# Reshaping a nanobody against a DUF7718 domain

The surface this nanobody covers is one face of a helix, together with the loop leading into it and parts of nearby strands. It belongs to a DUF7718 domain-containing protein from a Chloroflexota bacterium. All structures and binding effects described here are computed, and none is measured.

Target sequence: MTETTYIIDLTPGGENRYRHHHVLEKNKLVEFRLQYEAYLDGKWHAVARYDSFHGFAHRDVMHPDGTETKTVFQNWDYHQVLTFGERDLKQNWVTYRRAYERELNQWKQRRKDKR

Starting nanobody: DVQLQESGGGSVQAGGSLTLSCTASGLTLGNSLMGWYRQAPGKERELIATIFNDGDADYKDSVQGRFIITRDNTGDNTKSTVTLQMNRLKPEDTAVYYCNTGNFSSGYATWGQGTRVTVSS

Modelled complex:
């Protein structure tokens, strides 16, 4: 069993990071978790994730209201999902961040308006 | 729905070459990854080559330098042909070869039916 875990800063300011974890057993990929995290309002937010939690591959897009949009990957090999997901998060994190920030600002404004 | 057509298998002597082709239609091009797998008798299916929409490719060590995967995206970005050029073939390359791809936006992948390659010593 071989386990790999690391974090990459995506920008020099350290406000965007890619978190990587996977496990190989007899050269087979048995587990993975890839996550884009954004530093916003003084804390780290999980924004998008690819993982094998619950025994199947999926992508979660997180929302500030605590909900998630889930895509289940059917008939894909775990290695294909890891390969695609790593590239997606490393290359498209700006798109994920902008969407999350827009929602976060709307969510904060709505709570402010209800006071 | 993604549709696949595979072609190009057959028998060849060791040291020879074969070209496999896989045409996919119904893709969402920016969210697709195409791959070639093979399954030798009595062994598990293994990924041997993968290629992104932009032509960026990775290979398993056992085929690196001998196999070349290429991708030609045509039409309005809904159709792709992937070619696997297999050179300096060895008897150990004997297997059924499978193409696969799909749309990561919908989460479904499609697998080809398989193409037999036999390499004689």
């Amino acid at each position: 069993m071989t386990e790999t875990t690391y974090i990459i800063d995506l920008t020099p300011g350290g406000e965007n990071r890619y978190r990587h974890h996977h496990v190989l057993e007899k050269n087979k990929l048995v587990e993975f978790r890839l996550q884009y995290e954004a530093y916003l309002d003084g804390k780290w937010h999980a924004v998008a994730r690819y993982d094998s939690f619950h025994g199947f591959a999926h992508r979660d897009v997180m929302h500030p209201d605590g909900t998630e949009t889930k895509t289940v990957f059917q008939n894909w090999d775990y290695h294909q999902v890891l390969t695609f997901g790593e590239r997606d998060l490393k290359q498209n994190w700006v798109t994920y961040r902008r969407a999350y920030e827009r929602e976060l600002n709307q969510w904060k404004q709505r709570r402010k308006d209800k006071r | 729905d993604v549709q696949l057509q595979e072609s190009g298998g057959g028998s060849v002597q060791a040291g020879g070459s074969l070209t496999l082709s896989c045409t996919a239609s119904g893709l969402t091009l920016g969210n697709s990854l195409m791959g070639w797998y093979r399954q030798a008798p009595g062994k598990e299916r293994e990924l041997i080559a993968t290629i992104f929409n932009d032509g960026d490719a990775d290979y398993k060590d056992s085929v690196q330098g001998r196999f070349i995967i290429t991708r030609d995206n045509t039409g309005d970005n809904t159709k792709s042909t992937v070619t696997l050029q297999m050179n300096r073939l060895k008897p150990e390359d004997t297997a059924v070869y499978y193409c696969n791809t799909g749309n990561f936006s919908s989460g479904y992948a499609t697998w080809g039916q398989g193409t037999r390659v036999t390499v004689s010593s």

Residues are numbered sequentially along each chain, without an antibody numbering scheme. At the start, binder F104 in CDR3 lies among target F73, W76, V81 and F84. Binder L33 and F52 cover the helix, while binder D54 and D56 form salt bridges with target R87. Each trial is compared with the baseline, the best design so far.

## Trial 1: Y108R

Y108R, in CDR3, is predicted to be beneficial and becomes the baseline. The tyrosine rests against target Q74, whereas the arginine only grazes target W76. Binder G107 and A109 lose their backbone hydrogen bonds to Q74, and contact with target Q80 passes from binder Y37 to F104. These changes do not readily explain the gain.

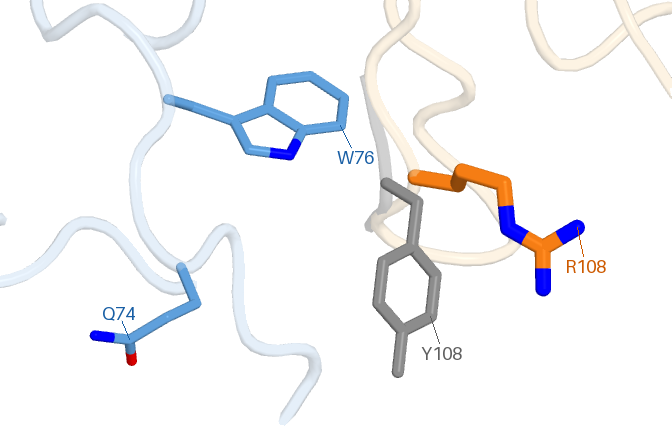
Y108R near target Q74 and W76, with the old side chain gray, the new one orange and target residues blue. Dashes in these pictures mark polar contacts in a single prediction; the description keeps to bonds found in a majority of the models.

## Trial 2: F52D + F104K

With F52D + F104K, computed binding goes down sharply, and the baseline stays. Binder F52, in CDR2, had covered target T83, F84 and R87, and F104 had filled the largely aromatic patch beside them. The variant cannot be placed reliably. Charged groups probably make poor replacements for rings on these surfaces, though either substitution could be responsible.

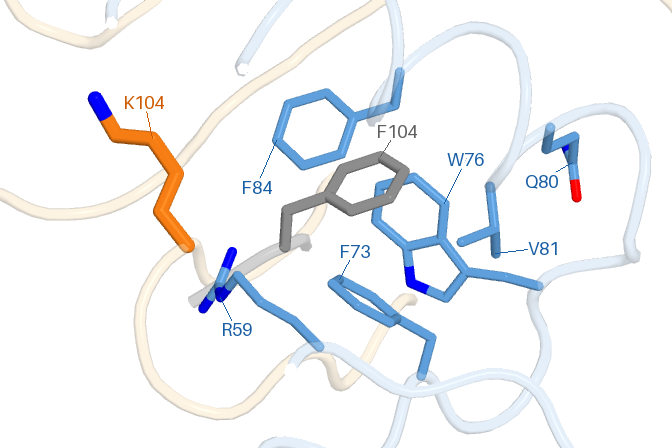
F104K with target R59, F73, W76, Q80, V81 and F84.

## Trial 3: L33A + R108Y

L33A + R108Y ranks worse in the model and is dropped. In CDR1, leucine reaches target Q80, T83 and F84, while alanine touches only W76. The restored tyrosine regains target Q74. Less coverage of the helix may hurt, but undoing trial 1 could also account for the loss.

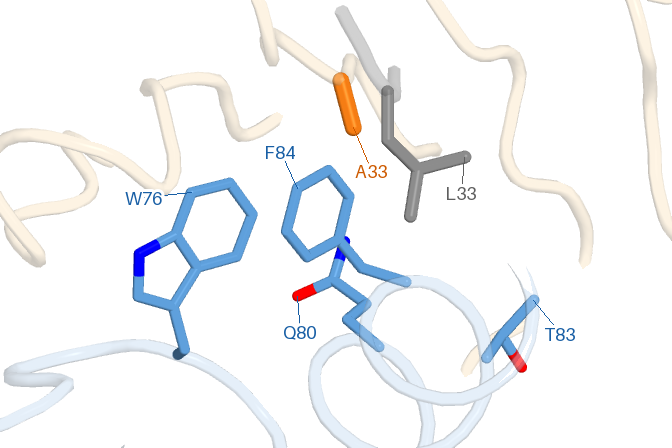
L33A with target W76, Q80, T83 and F84.

## Trial 4: S32P + T50L

S32P + T50L is predicted to be advantageous, and both are carried forward. Binder S32 in CDR1 and T50 in CDR2 only brush target F84 and T83, respectively. Proline and leucine settle against those same residues, although binder L33 loses contact with F84. Added nonpolar contact may help, but the credit cannot be divided.

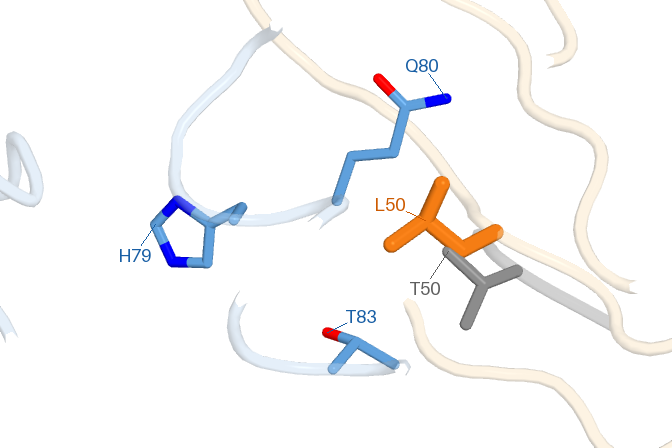
T50L with target H79, Q80 and T83.

## Trial 5: A109S

A109S is more likely to bind, by the model, and joins the baseline. Both small CDR3 side chains lie against target W76. No new hydrogen bond to the target appears, so the contacts leave this gain unexplained.

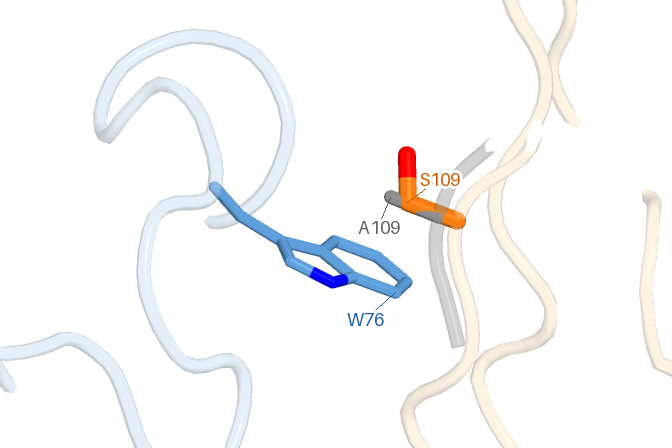
A109S beside target W76.

## Trial 6: F52W + F104I

F52W + F104I is predicted to be strongly deleterious and is not kept. Tryptophan retains the contacts with target T83, F84 and R87. Isoleucine keeps the backbone hydrogen bond to target R59 and still touches W76 and F84, but loses F73 and V81. A shorter, branched side chain may underfill this patch, although the bulkier tryptophan could contribute too.

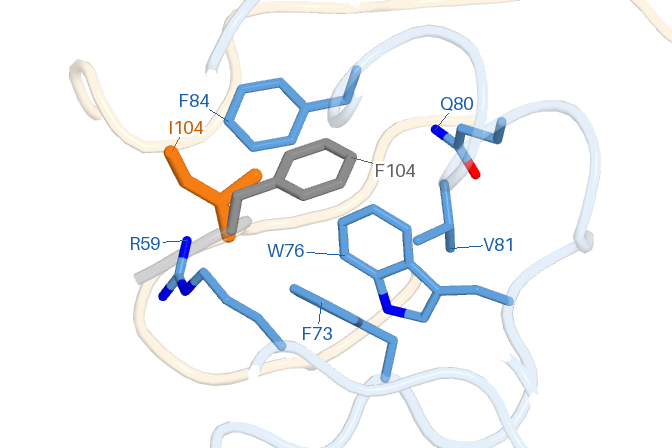
F104I with target R59, F73, W76, Q80, V81 and F84.

## Trial 7: F52Y + N53H

Computed binding falls steeply with F52Y + N53H, leaving the baseline unchanged. These CDR2 substitutions add a hydroxyl to the ring covering the helix and enlarge a neighbor that had only skimmed target R87. Crowding is possible, but no dependable pose emerges to show it.

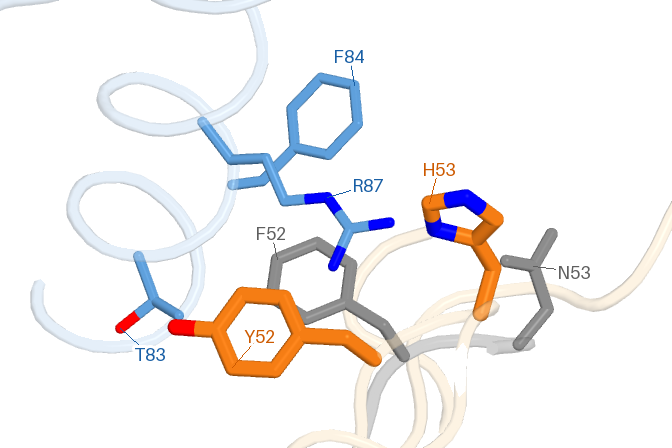
F52Y + N53H laid onto the earlier design's pose, with target T83, F84 and R87.

## Trial 8: L33Y + F104Y

L33Y + F104Y is much less likely to bind, by the model, and is discarded. Binder L33 had touched target Q80 and F84, and F104 also meets F84. Larger, more polar side chains may fit this shared area poorly, but the variant's placement is too uncertain to tell.

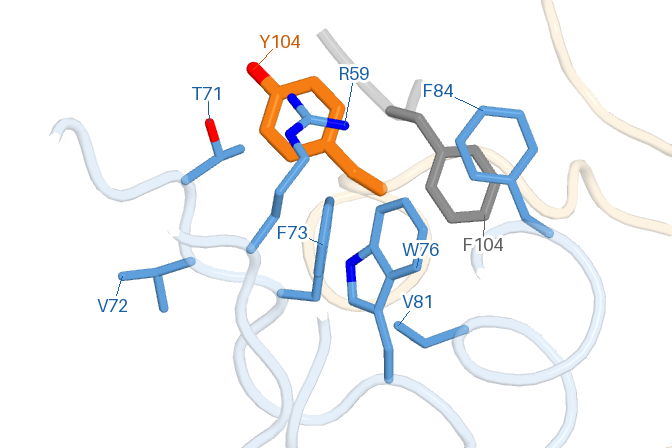
F104Y laid onto the earlier design's pose, with target R59, T71, V72, F73, W76, V81 and F84.

## Trial 9: D56S + G102A

D56S + G102A is predicted to be highly damaging, so the baseline holds. In CDR2, serine replaces the salt bridge to target R87 with a hydrogen bond. In CDR3, glycine lightly touches target W76 and Q80, while alanine presses against W76. The cost could come from the lost charge, or from a methyl group where the loop needs room or flexibility.

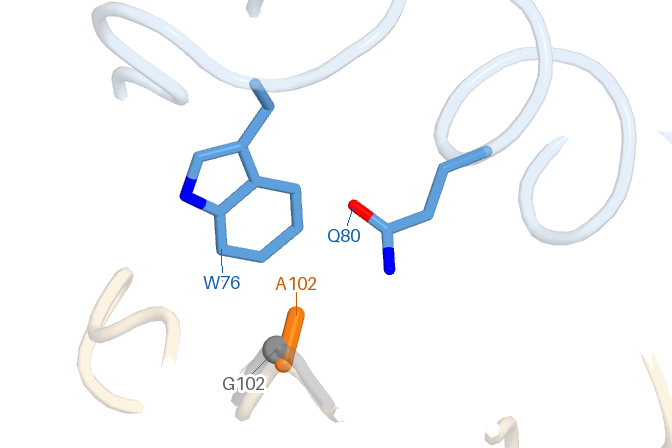
G102A with target W76 and Q80.

## Trial 10: N53Y + G102N

The model ranks N53Y + G102N far worse, and neither is retained. Both enlarge binder residues that had made only glancing contact, N53 with target R87 and G102 with W76 and Q80. The binding mode is unresolved. As in trial 9, replacing the glycine may be costly, but again it is not changed alone.

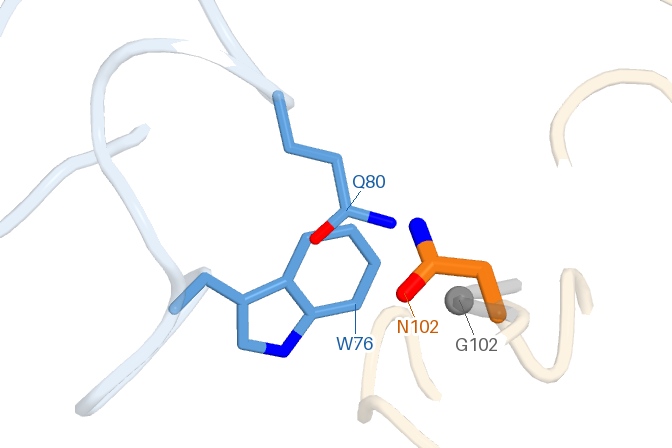
G102N laid onto the earlier design's pose, with target W76 and Q80.

## Trial 11: F104Y

F104Y by itself sends computed binding far down and is rejected. Tyrosine keeps target R59, F73, W76 and F84 and adds a hydrogen bond to the backbone of Q80. However, it loses V81, the pose shifts, and binder Y37 loses its hydrogen bond to target D77. The patch seems unable to take an extra hydroxyl without displacing the binder. This substitution could be enough to explain trial 8.

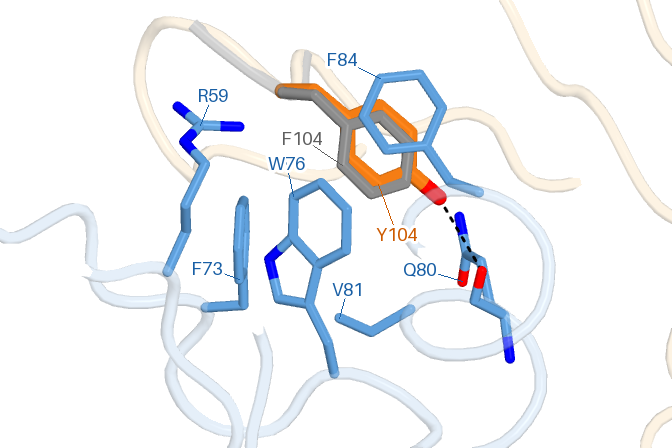
F104Y with target R59, F73, W76, Q80, V81 and F84.

## Trial 12: F52D + F104W

F52D + F104W is predicted to be severely deleterious, and the baseline remains. The rings' former contacts cannot be followed because the model finds no convincing arrangement. Aspartate removes nonpolar cover from the helix, and tryptophan may be too large for the patch that F104 fills. Either could be the cause.

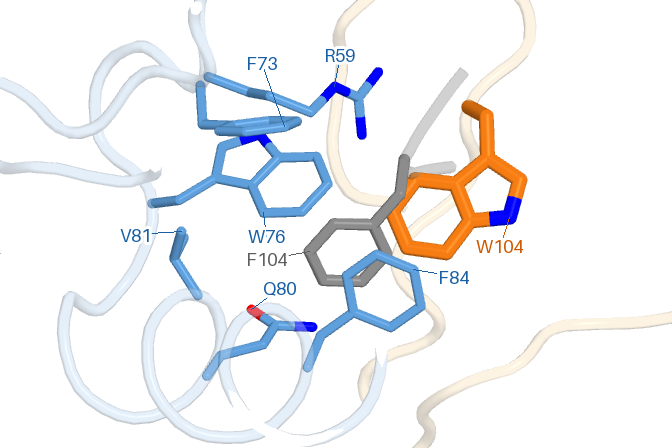
F104W laid onto the earlier design's pose, with target R59, F73, W76, Q80, V81 and F84.

## Trial 13: F52L + S105A

By the model, F52L + S105A is far less likely to bind, and it is set aside. The nanobody takes a different pose. Leucine keeps target F84 and R87 but trades T83 for D88. Binder position 105, in CDR3, moves from the edge of target R59 and T71 to faint contact with target A99 and E103. The phenylalanine may help fix the orientation, though S105A could also play a part.

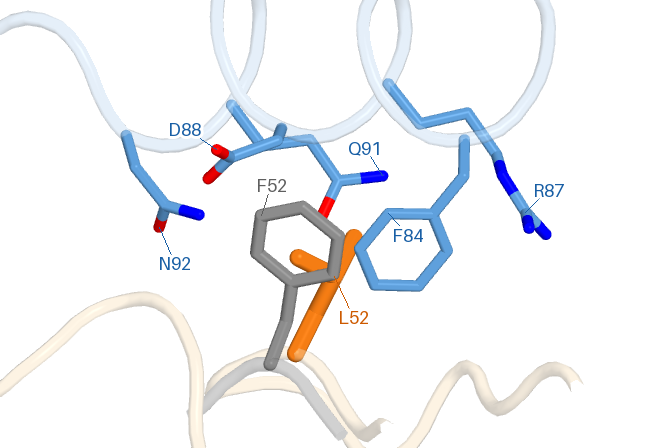
F52L with the old binder laid onto the new pose, showing target F84, R87, D88, Q91 and N92.

## Trial 14: L50T + D58N

L50T + D58N is predicted to be neutral and does not replace the baseline. Threonine gives up leucine's close contact with target Q80 and T83, and asparagine, also in CDR2, loses aspartate's hydrogen bond to target H79. Binder L33 gains T83, Y37 switches its hydrogen bond from D77 to Q80, and F104 loses V81. These changes may balance out, suggesting that L50 is not essential.

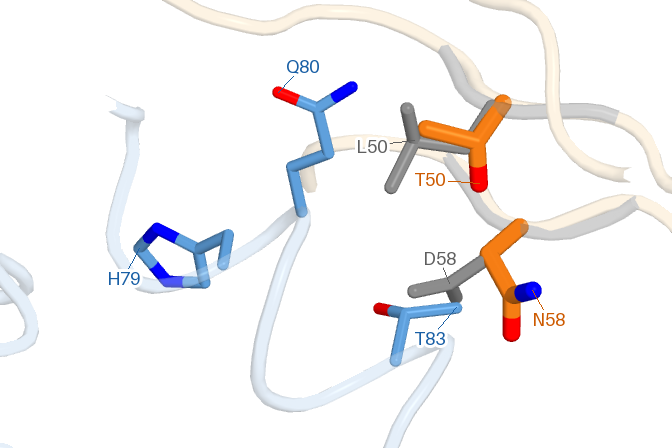
L50T + D58N with target H79, Q80 and T83.

## Trial 15: D56E

D56E is predicted to be tolerated, with essentially no change, so the baseline keeps aspartate. The longer glutamate preserves the salt bridge to target R87. Charge appears to matter more than length here.

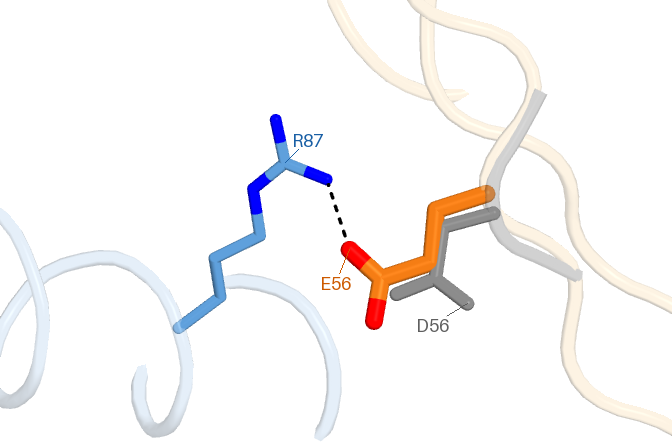
D56E beside target R87.

## Trial 16: P32D + S106T

Computed binding goes up with P32D + S106T, which becomes the baseline. Aspartate gives up proline's contact with target F84, and neither serine nor threonine at CDR3 position 106 touches the target consistently. Binder L33, however, gains contact with T83 and a backbone hydrogen bond to Q80. The benefit may be indirect, through loop positioning, and cannot be assigned to either substitution.

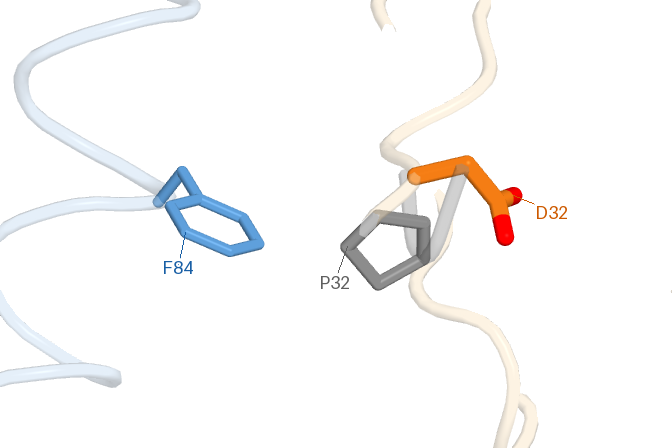
P32D near target F84.

## What this target wants from a binder

The best design comes from trial 16 and carries S32D + T50L + S106T + Y108R + A109S relative to the start. It ranks far better in predicted binding, and its interface is modelled with confidence.

Final nanobody: DVQLQESGGGSVQAGGSLTLSCTASGLTLGNDLMGWYRQAPGKERELIALIFNDGDADYKDSVQGRFIITRDNTGDNTKSTVTLQMNRLKPEDTAVYYCNTGNFSTGRSTWGQGTRVTVSS

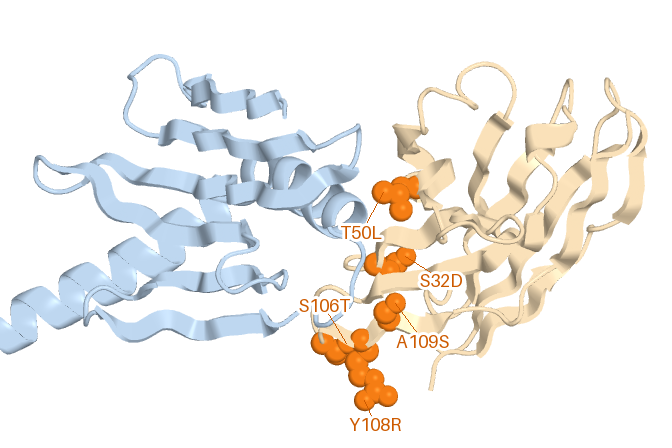
The final complex, with the target pale blue, the binder pale orange and side chains that differ from the start as orange spheres.

The predictions favor phenylalanine at binder 104, among target F73, W76, Q80, V81 and F84, and at binder 52, over T83, F84 and R87. Every variant replacing either ranks far worse, although only F104Y is tested alone. Binder L33 and, less critically, L50 add nonpolar cover to the helix, while acidic side chains at 54 and 56 pair with target R87. In the framework, binder L47 touches target H79 and Y37 hydrogen-bonds to D77, while N100 in CDR3 does the same with Q80.

Around this core, the model prefers arginine at binder 108, serine at 109, and D32 together with T106. It argues against adding a hydroxyl at 104. On the weaker evidence of paired substitutions, it also discourages charge or altered size at 52 and 104, losing the acid at 56, and enlarging N53 or G102.